Biochemist: The target is a DUF5675 family protein from Roseomonas.

Target sequence: MARKVVTYERGTTYISNIVAGSTPCYGLVGTLWIGGLAFDTLERFELDLKTKDYVHLPKGDYQRAVMYWHSGKKRVIHPWAGKAPSQKQENILIHAGTKPSHFEGCLGVGFLEKAGSAQELRYDKESLELIWEQAGGVPGKQEGWNASSPIVLFRVLNAFPDRTALRPHSG

Starting nanobody, numbered sequentially: EVQLVESGGGLVQTGDSLRLSCAASGSISSINYMAWFRQAPGKQRELVARVNSEGTPFYADFAKVRFTISRDTAKQTVYLQMSSLRPEDTAVYYCAVFAPKGLYWGQGTQVTVSS

Here is the predicted structure of the unmutated complex.
């Protein structure tokens, strides 16, 4: 049986939220596909060019990406499952969260919707469960990473964009 | 474009049963999952149950015992059989479809359970 492909494409717009006063957190909007399903994504980044950005996954194919139930983050996609060139790259996960501030260099998945004057992901947890099932996971099963964990091809279609070209997401 | 039409809501008594239906139409060449969500006043919309193209269901914890989701793939219709209804089940129930272009919603059908 052919291995499932999770495809990720970065967009050119971002959303933001503010935590702890006036320090904005930014999330790049993009799209993720598996098995005919499509989802919106948020990828945490730093818009202020004077501040060092987070580490991002390079464009390319991640042949050993794994889905499992993470003790702290619950359902995850782990693109660089195994020894990565750096710990920061190895720690990059797709996990539940609705706002940019919920991610410290990681990604969220769901459906981007307005929540009053702000925007956030909805159905983030349900989206991860559907992706899990499409990847071959048993519905609702909560097992940590093991030999039977689904392995997917995680395909990143484009590099993280030039931050100077990004614009706020209009909805 | 996918359009969803829910039906079957209404006012019922505690302990009653009710069957919701949702028909999908439009550009529906590939629907992977059909689902029911609900939204009570002042609360966030929450998953009740979903069913994949093979008919395999998944239920939220509150729904596992009392609710049954099923799907007629030929008609692209999803059903929610609700039994032993309680006042806390009072909500607008929404049909949802996960398809290649994203998540689509119906208009919702009101279910009200009186004591």
């Amino acid at each position: 049986m052919a291995r499932k492909v999770v495809t990720y494409e970065r967009g050119t717009t971002y959303i933001s939220n503010i935590v702890a006063g006036s320090t904005p957190c930014y999330g790049l909007v993009g799209t993720l596909w598996i098995g005919g399903l499509a989802f919106d994504t948020l990828e945490r980044f730093e818009l202020d060019l004077k501040t060092k950005d987070y580490v991002h996954l390079p464009k390319g194919d991640y042949q050993r990406a794994v889905m499992y139930w993470h003790s702290g983050k619950k359902r995850v996609i782990h693109p660089w499952a195994g020894k990565a060139p750096s710990q920061k790259q190895e720690n990059i996960l797709i996990h539940a969260g609705t706002k940019p501030s919920h991610f410290e260099g990681c990604l969220g998945v769901g459906f981007l919707e307005k929540a009053g004057s702000a925007q956030e992901l909805r159905y983030d947890k349900e989206s991860l469960e559907l992706i899990w099932e499409q990847a071959g996971g048993v519905p609702g099963k909560q097992e940590g990473w093991n030999a039977s964990s689904p392995i997917v091809l995680f395909r990143v279609l484009n590099a993280f964009p030039d931050r100077t070209a990004l614009r706020p997401h209009s909805g | 474009e996918v359009q969803l039409v829910e039906s079957g809501g209404g006012l019922v008594q505690t302990g009653d049963s009710l069957r919701l239906s949702c028909a999908a139409s439009g550009s529906i060449s590939s629907i992977n999952y059909m689902a029911w969500f609900r939204q009570a006043p002042g609360k966030q919309r929450e998953l009740v149950a979903r069913v994949n193209s093979e008919g395999t269901p998944f239920y939220a914890d509150f729904a596992k015992v009392r609710f049954t989701i099923s799907r007629d793939t030929a008609k692209q219709t999803v059903y929610l059989q609700m039994s032993s209804l309680r006042p806390e089940d009072t909500a607008v129930y929404y049909c949802a479809v996960f398809a290649p272009k994203g998540l689509y919603w119906g208009q919702g059908t009101q279910v009200t359970v009186s004591s």

Structural biologist: All structures and binding effects here are model predictions, so experiments might show something different.

Biochemist: What happens with Asn32→Asp in the nanobody's CDR1 and Phe58→Leu in CDR2?

Structural biologist: The pair is predicted to destabilize the complex greatly. Asn32 originally rests against target Leu37, and Phe58 against target Pro139 and Gly140. Charge beside a leucine or loss of the flat ring could hurt, but the variant has no reliable pose to examine.

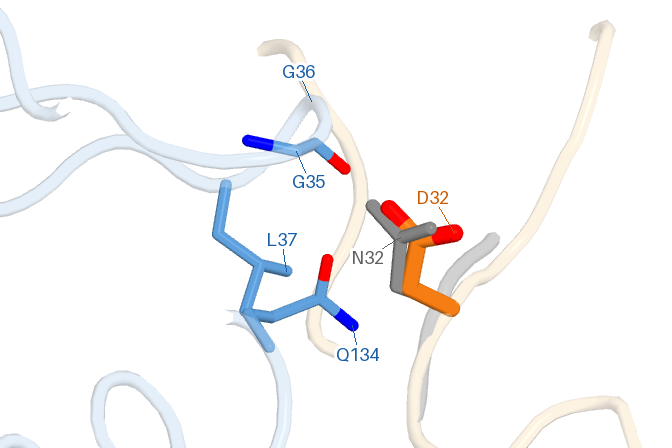
Asn32→Asp overlaid on the earlier pose near target Leu37 and Gln134, with the old side chain gray, the new one orange and target residues blue. Here and below, any dashes link polar atoms that lie close in one sampled model; the text counts only contacts that most of the models share.

Biochemist: And Phe58→Glu with Phe98→Val in CDR3?

Structural biologist: A large destabilization is predicted. Phe98 normally lies against the target's Phe111 and Leu130, a hydrophobic patch that valine may be too short to cover. Glutamate also brings charge to a nonpolar contact. The binding geometry is uncertain, and either could be responsible.

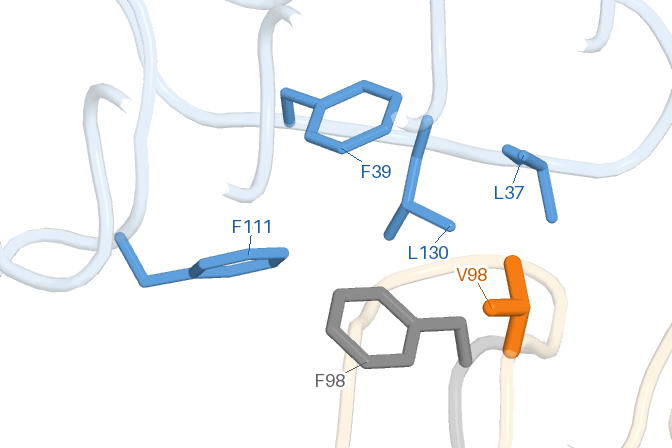
Phe98→Val near target Leu37, Phe111 and Leu130.

Biochemist: What about Tyr33→Phe alone, in CDR1?

Structural biologist: That is predicted to destabilize the complex. Tyrosine touches target Leu37, Leu130 and Gln134, and hydrogen-bonds to Glu133 and Gln134. Phenylalanine touches both leucines and Glu133 but makes neither bond. A wholly nonpolar ring may sit poorly beside this polar part of the target's helix.

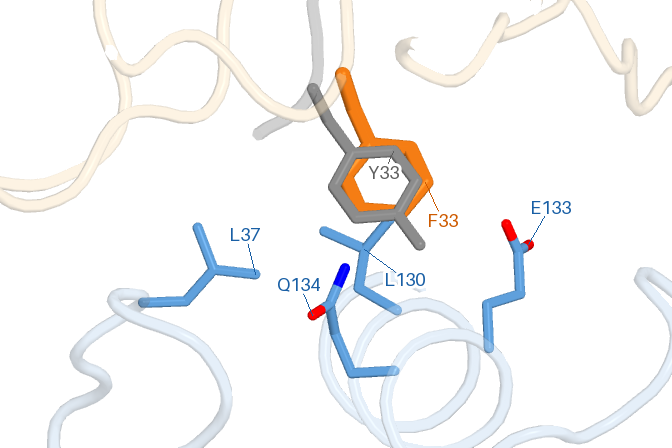
Tyr33→Phe near target Leu37, Leu130, Glu133 and Gln134.

Biochemist: Suppose Tyr33→Phe comes with Arg50→His in CDR2?

Structural biologist: This variant also comes out less stable than the current lead in the prediction. Phe33 again lacks the hydrogen bonds. His50 keeps arginine's contact with target Leu130, but the salt bridge to target Glu133 becomes a hydrogen bond, as suits a mostly neutral side chain. Binder Thr56 gains contact with target Pro139. Since Tyr33→Phe is unfavorable alone, histidine's share is unclear.

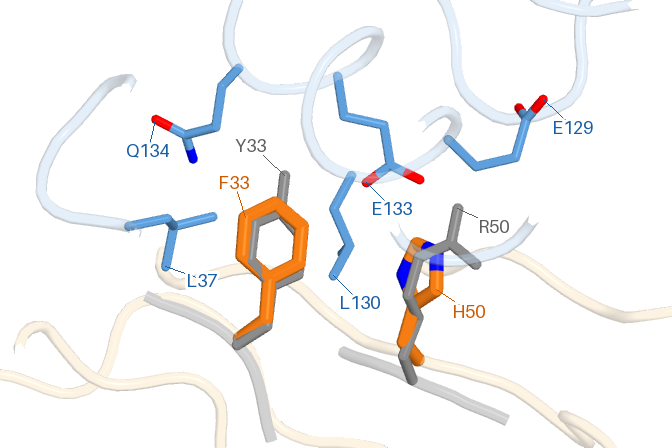
Tyr33→Phe and Arg50→His near target Leu130, Glu133 and Gln134.

Biochemist: How does Tyr33→Arg fare with Phe98→Tyr?

Structural biologist: The model predicts a much less stable complex. Arginine could in principle pair with target Glu133, but no dependable pose supports that. It replaces a ring lying against the target's leucines, while Tyr98 adds a hydroxyl that may be costly to bury.

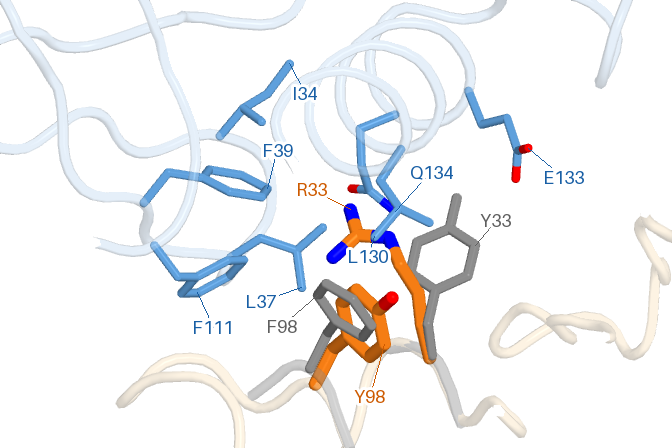
Tyr33→Arg and Phe98→Tyr overlaid on the earlier pose near target Phe111, Leu130 and Glu133.

Biochemist: And Tyr33→Phe with Leu103→Asp in CDR3?

Structural biologist: Together they are predicted to destabilize it severely, leaving the placement unresolved. Leu103 normally nestles against target Phe111 and Tyr123. The loss exceeds that from Tyr33→Phe alone, which suggests that this aromatic surface tolerates a charged aspartate poorly.

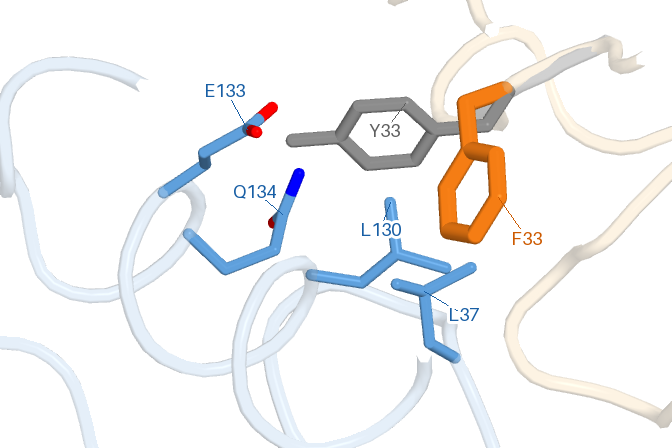
Tyr33→Phe overlaid on the earlier pose near target Leu37, Leu130, Glu133 and Gln134.

Biochemist: What do Pro100→Asp and Gly102→Ser do in CDR3?

Structural biologist: Predicted stability falls sharply. Pro100 only grazes target Gly36 and Ala38, and Gly102 grazes Ala38 and Phe111. Such light contacts don't explain the result. Proline and glycine both influence loop shape, which may matter, but there is no trustworthy pose to check.

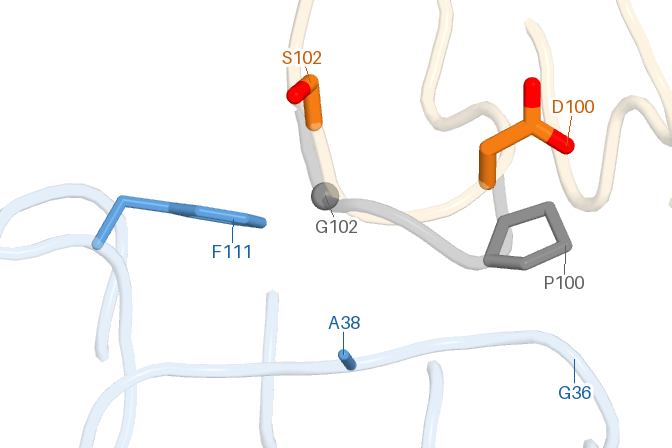
Pro100→Asp and Gly102→Ser near target Gly36, Ala38 and Phe111.

Biochemist: How about Phe58→Ile with Phe98→His?

Structural biologist: They are expected to destabilize the complex substantially. Isoleucine removes the ring against target Pro139 and Gly140, and histidine offers a smaller, more polar ring to target Phe111 and Leu130. Either might weaken packing, though the model cannot place this variant with confidence.

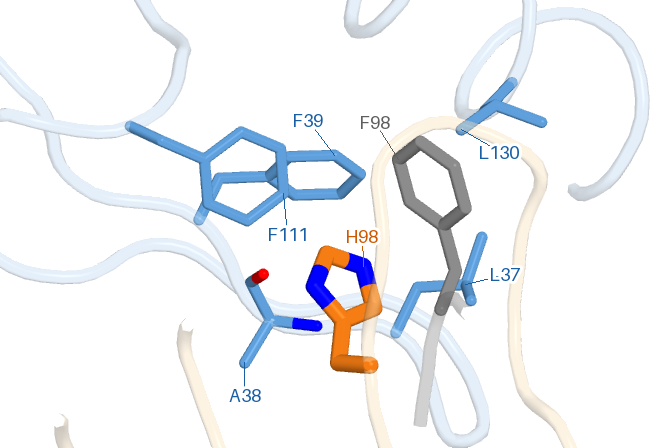
Phe98→His near target Leu37, Phe111 and Leu130.

Biochemist: And Tyr33→Trp with Leu103→Phe?

Structural biologist: A major loss of stability is predicted. Both side chains grow, one beside target Leu37 and Leu130, the other beside target Phe111 and Tyr123. Crowding is plausible, but remains a guess without a settled pose.

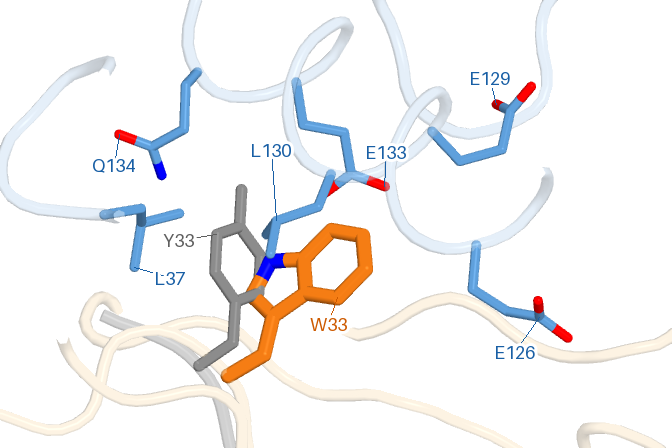
Tyr33→Trp near target Leu37, Leu130, Glu133 and Gln134.

Biochemist: What does Gly102→Thr do by itself?

Structural biologist: It is predicted to stabilize the complex, and this variant becomes the current lead. Threonine only brushes target Phe111 and gives up glycine's faint contact with Ala38. The gains are next door: binder Lys101 now touches and hydrogen-bonds to target Thr31, and forms a backbone hydrogen bond with target Ala38. Threonine's more restricted backbone may help position its neighbor.

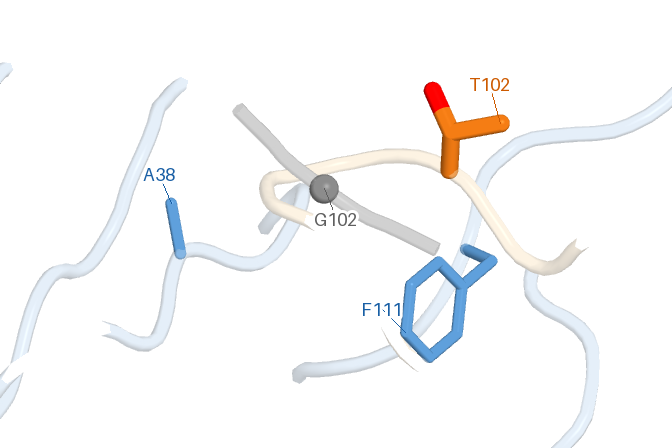
Gly102→Thr near target Ala38 and Phe111.

Biochemist: With Thr102 in place, what about Arg50→Val and Phe58→Tyr?

Structural biologist: That combination is predicted to be strongly destabilizing, with no clear binding mode. Valine cannot reproduce arginine's salt bridge to target Glu133, a plausible cost. Tyrosine also adds a hydroxyl near target Pro139 and Gly140, and the effects cannot be separated.

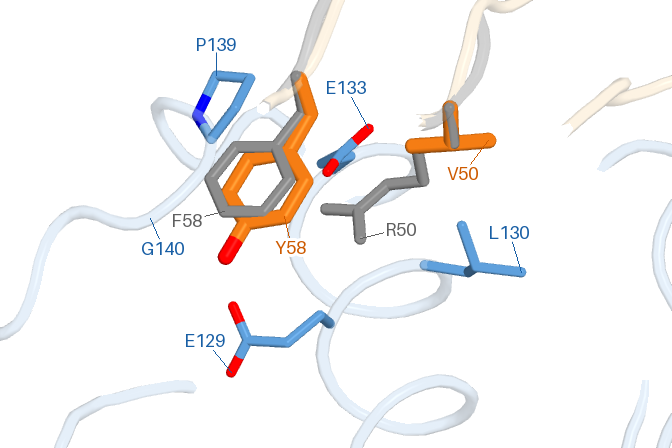
Arg50→Val and Phe58→Tyr overlaid on the earlier pose near target Leu130, Glu133, Pro139 and Gly140.

Biochemist: And Tyr33→Leu with Phe98→Tyr?

Structural biologist: The computed complex is far less stable, and its geometry is doubtful. Leucine cannot make Tyr33's hydrogen bonds to target Glu133 and Gln134, and Tyr98 again brings a hydroxyl to the hydrophobic patch. Both variants carrying Tyr98 fare badly, but each also changes position 33.

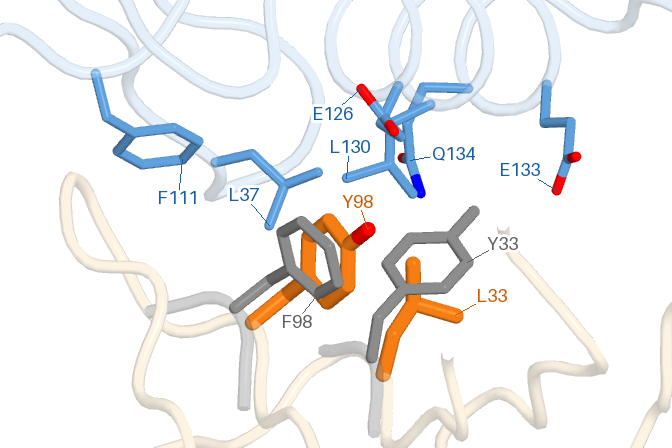
Tyr33→Leu and Phe98→Tyr near target Phe111, Leu130 and Glu133.

Biochemist: What about Ile31→Val with Tyr33→Asn, both in CDR1?

Structural biologist: These are predicted to stabilize the complex, and both join the current lead. Neither isoleucine nor valine at 31 touches the target consistently. Asn33 keeps contact with target Leu130 but loses Leu37 and the hydrogen bonds to Glu133 and Gln134, so those bonds are dispensable here. A small polar residue may suit this spot, but the contacts don't explain the gain, and neither mutation can take sole credit.

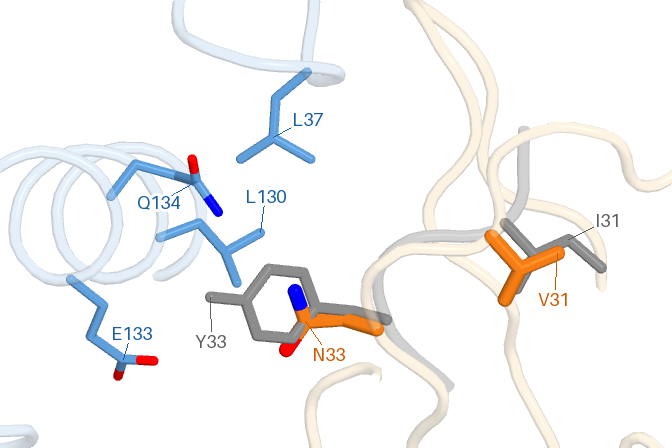
Ile31→Val and Tyr33→Asn near target Leu37, Leu130, Glu133 and Gln134.

Biochemist: From there, how do Arg50→Lys and Thr102→Val fare?

Structural biologist: The prediction is a steep drop in stability. In the current lead, Arg50 forms salt bridges with both target Glu126 and Glu133. Lysine keeps Glu133 and the contact with Leu130 but loses Glu126, perhaps because its single amino group cannot span the two acids. Val102, like threonine, only skims target Phe111, though it could still affect the loop. New contacts from binder Phe37 to target Glu126 and binder Thr56 to target Pro139 don't compensate.

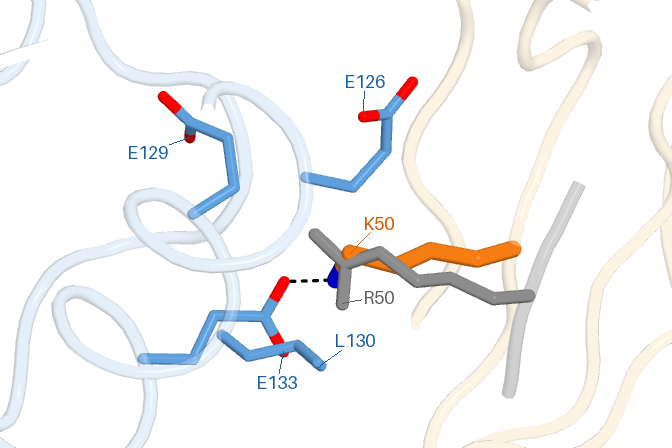
Arg50→Lys near target Glu126, Leu130 and Glu133.

Biochemist: What about Pro100→His alone?

Structural biologist: It is predicted to destabilize the complex greatly. Histidine lightly touches target Gly36 and Ala38, as proline does, and also Trp33, while binder Lys101 loses contact with target Phe39. That seems little for so large an effect, so the loop, with Thr102 present, may accommodate histidine poorly.

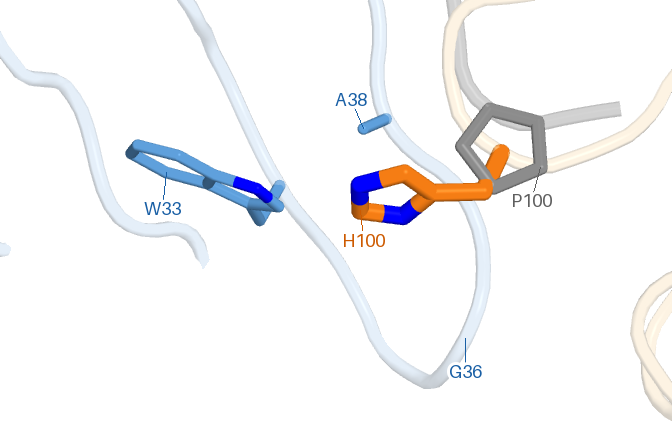
Pro100→His near target Trp33, Gly36 and Ala38.

Biochemist: And the reversal Thr102→Gly, keeping Pro100?

Structural biologist: Restoring glycine is predicted to destabilize the complex. Position 102 still just brushes target Phe111, but binder Lys101 loses its packing and hydrogen bond with target Thr31 and its backbone bond with Ala38. Binder Arg45 gains contact with target Tyr123. This supports the idea that threonine acts through its neighbor.

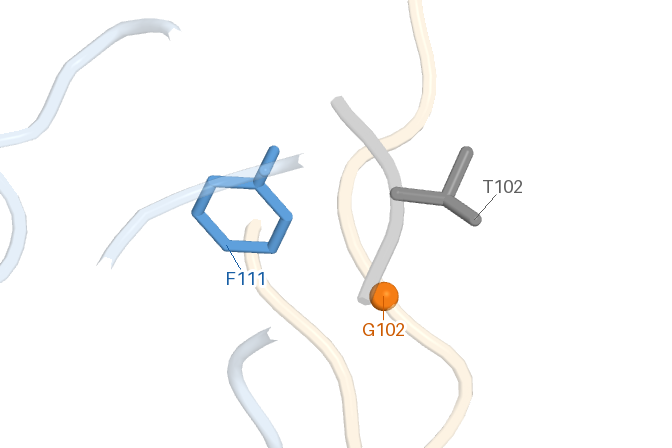
Thr102→Gly near target Phe111.

Biochemist: What happens with Pro100→His and Thr102→Gly together?

Structural biologist: The pair is predicted to stabilize the complex and gives a new current lead, although each is unfavorable alone. His100 forms a backbone hydrogen bond with target Gly36, which proline, lacking an amide hydrogen, could not donate. Binder Ala99 bonds backbone to backbone with target Ala38, and binder Ser29 bonds to Gly36's backbone. Gly102 lightly touches target Ala38 and Phe111.

Meanwhile, binder Lys101 loses its bond to target Thr31, Phe58 its contact with target Gly140, and Phe98 its contact with target Glu126. Glycine's flexibility probably lets the histidine-bearing loop settle against the target's backbone.

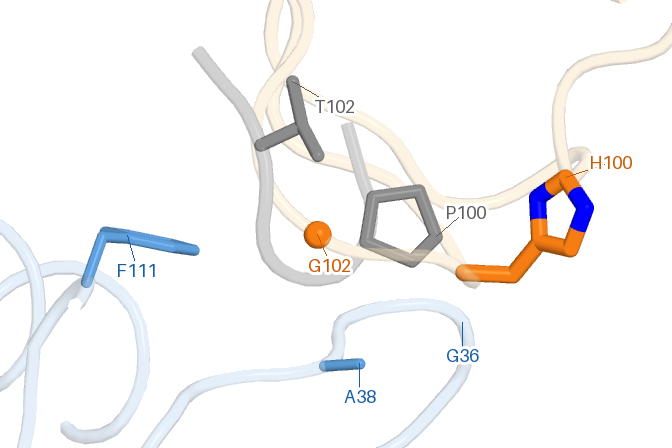
Pro100→His and Thr102→Gly near target Gly36, Ala38 and Phe111.

Biochemist: Which design is best overall?

Structural biologist: That last variant, which differs from the start by Ile31→Val, Tyr33→Asn and Pro100→His. It is predicted to form a far more stable complex, with a confidently modelled interface.

Final sequence: EVQLVESGGGLVQTGDSLRLSCAASGSISSVNNMAWFRQAPGKQRELVARVNSEGTPFYADFAKVRFTISRDTAKQTVYLQMSSLRPEDTAVYYCAVFAHKGLYWGQGTQVTVSS

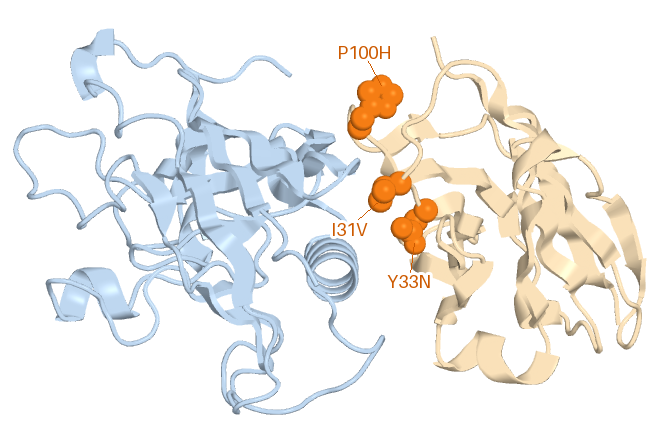
The whole final complex, with the target pale blue, the binder pale orange and side chains that differ from the start as orange spheres.

Biochemist: So what does this target want from a binder?

Structural biologist: The predictions favor hydrophobic cover for target Phe111, Tyr123 and Leu130, supplied by binder Phe98 and Leu103 with framework Phe37 and Trp105. Along the target's helix, they favor Arg50 pairing with Glu133 and a small polar Asn33 against Leu130, accompanied by Val31. Framework Leu47 rests against target Glu126. At target Gly36 and Ala38, they favor hydrogen bonds to the backbone from binder Ser29, Ala99 and His100.

They argue against charge at 103, phenylalanine at 33, and replacing Arg50, Phe58 or Phe98, though those three are only ever changed alongside other mutations. Positions 100 and 102 are best chosen together: the predictions favor threonine at 102 when 100 is proline, disfavor histidine with threonine, and prefer histidine with glycine most of all.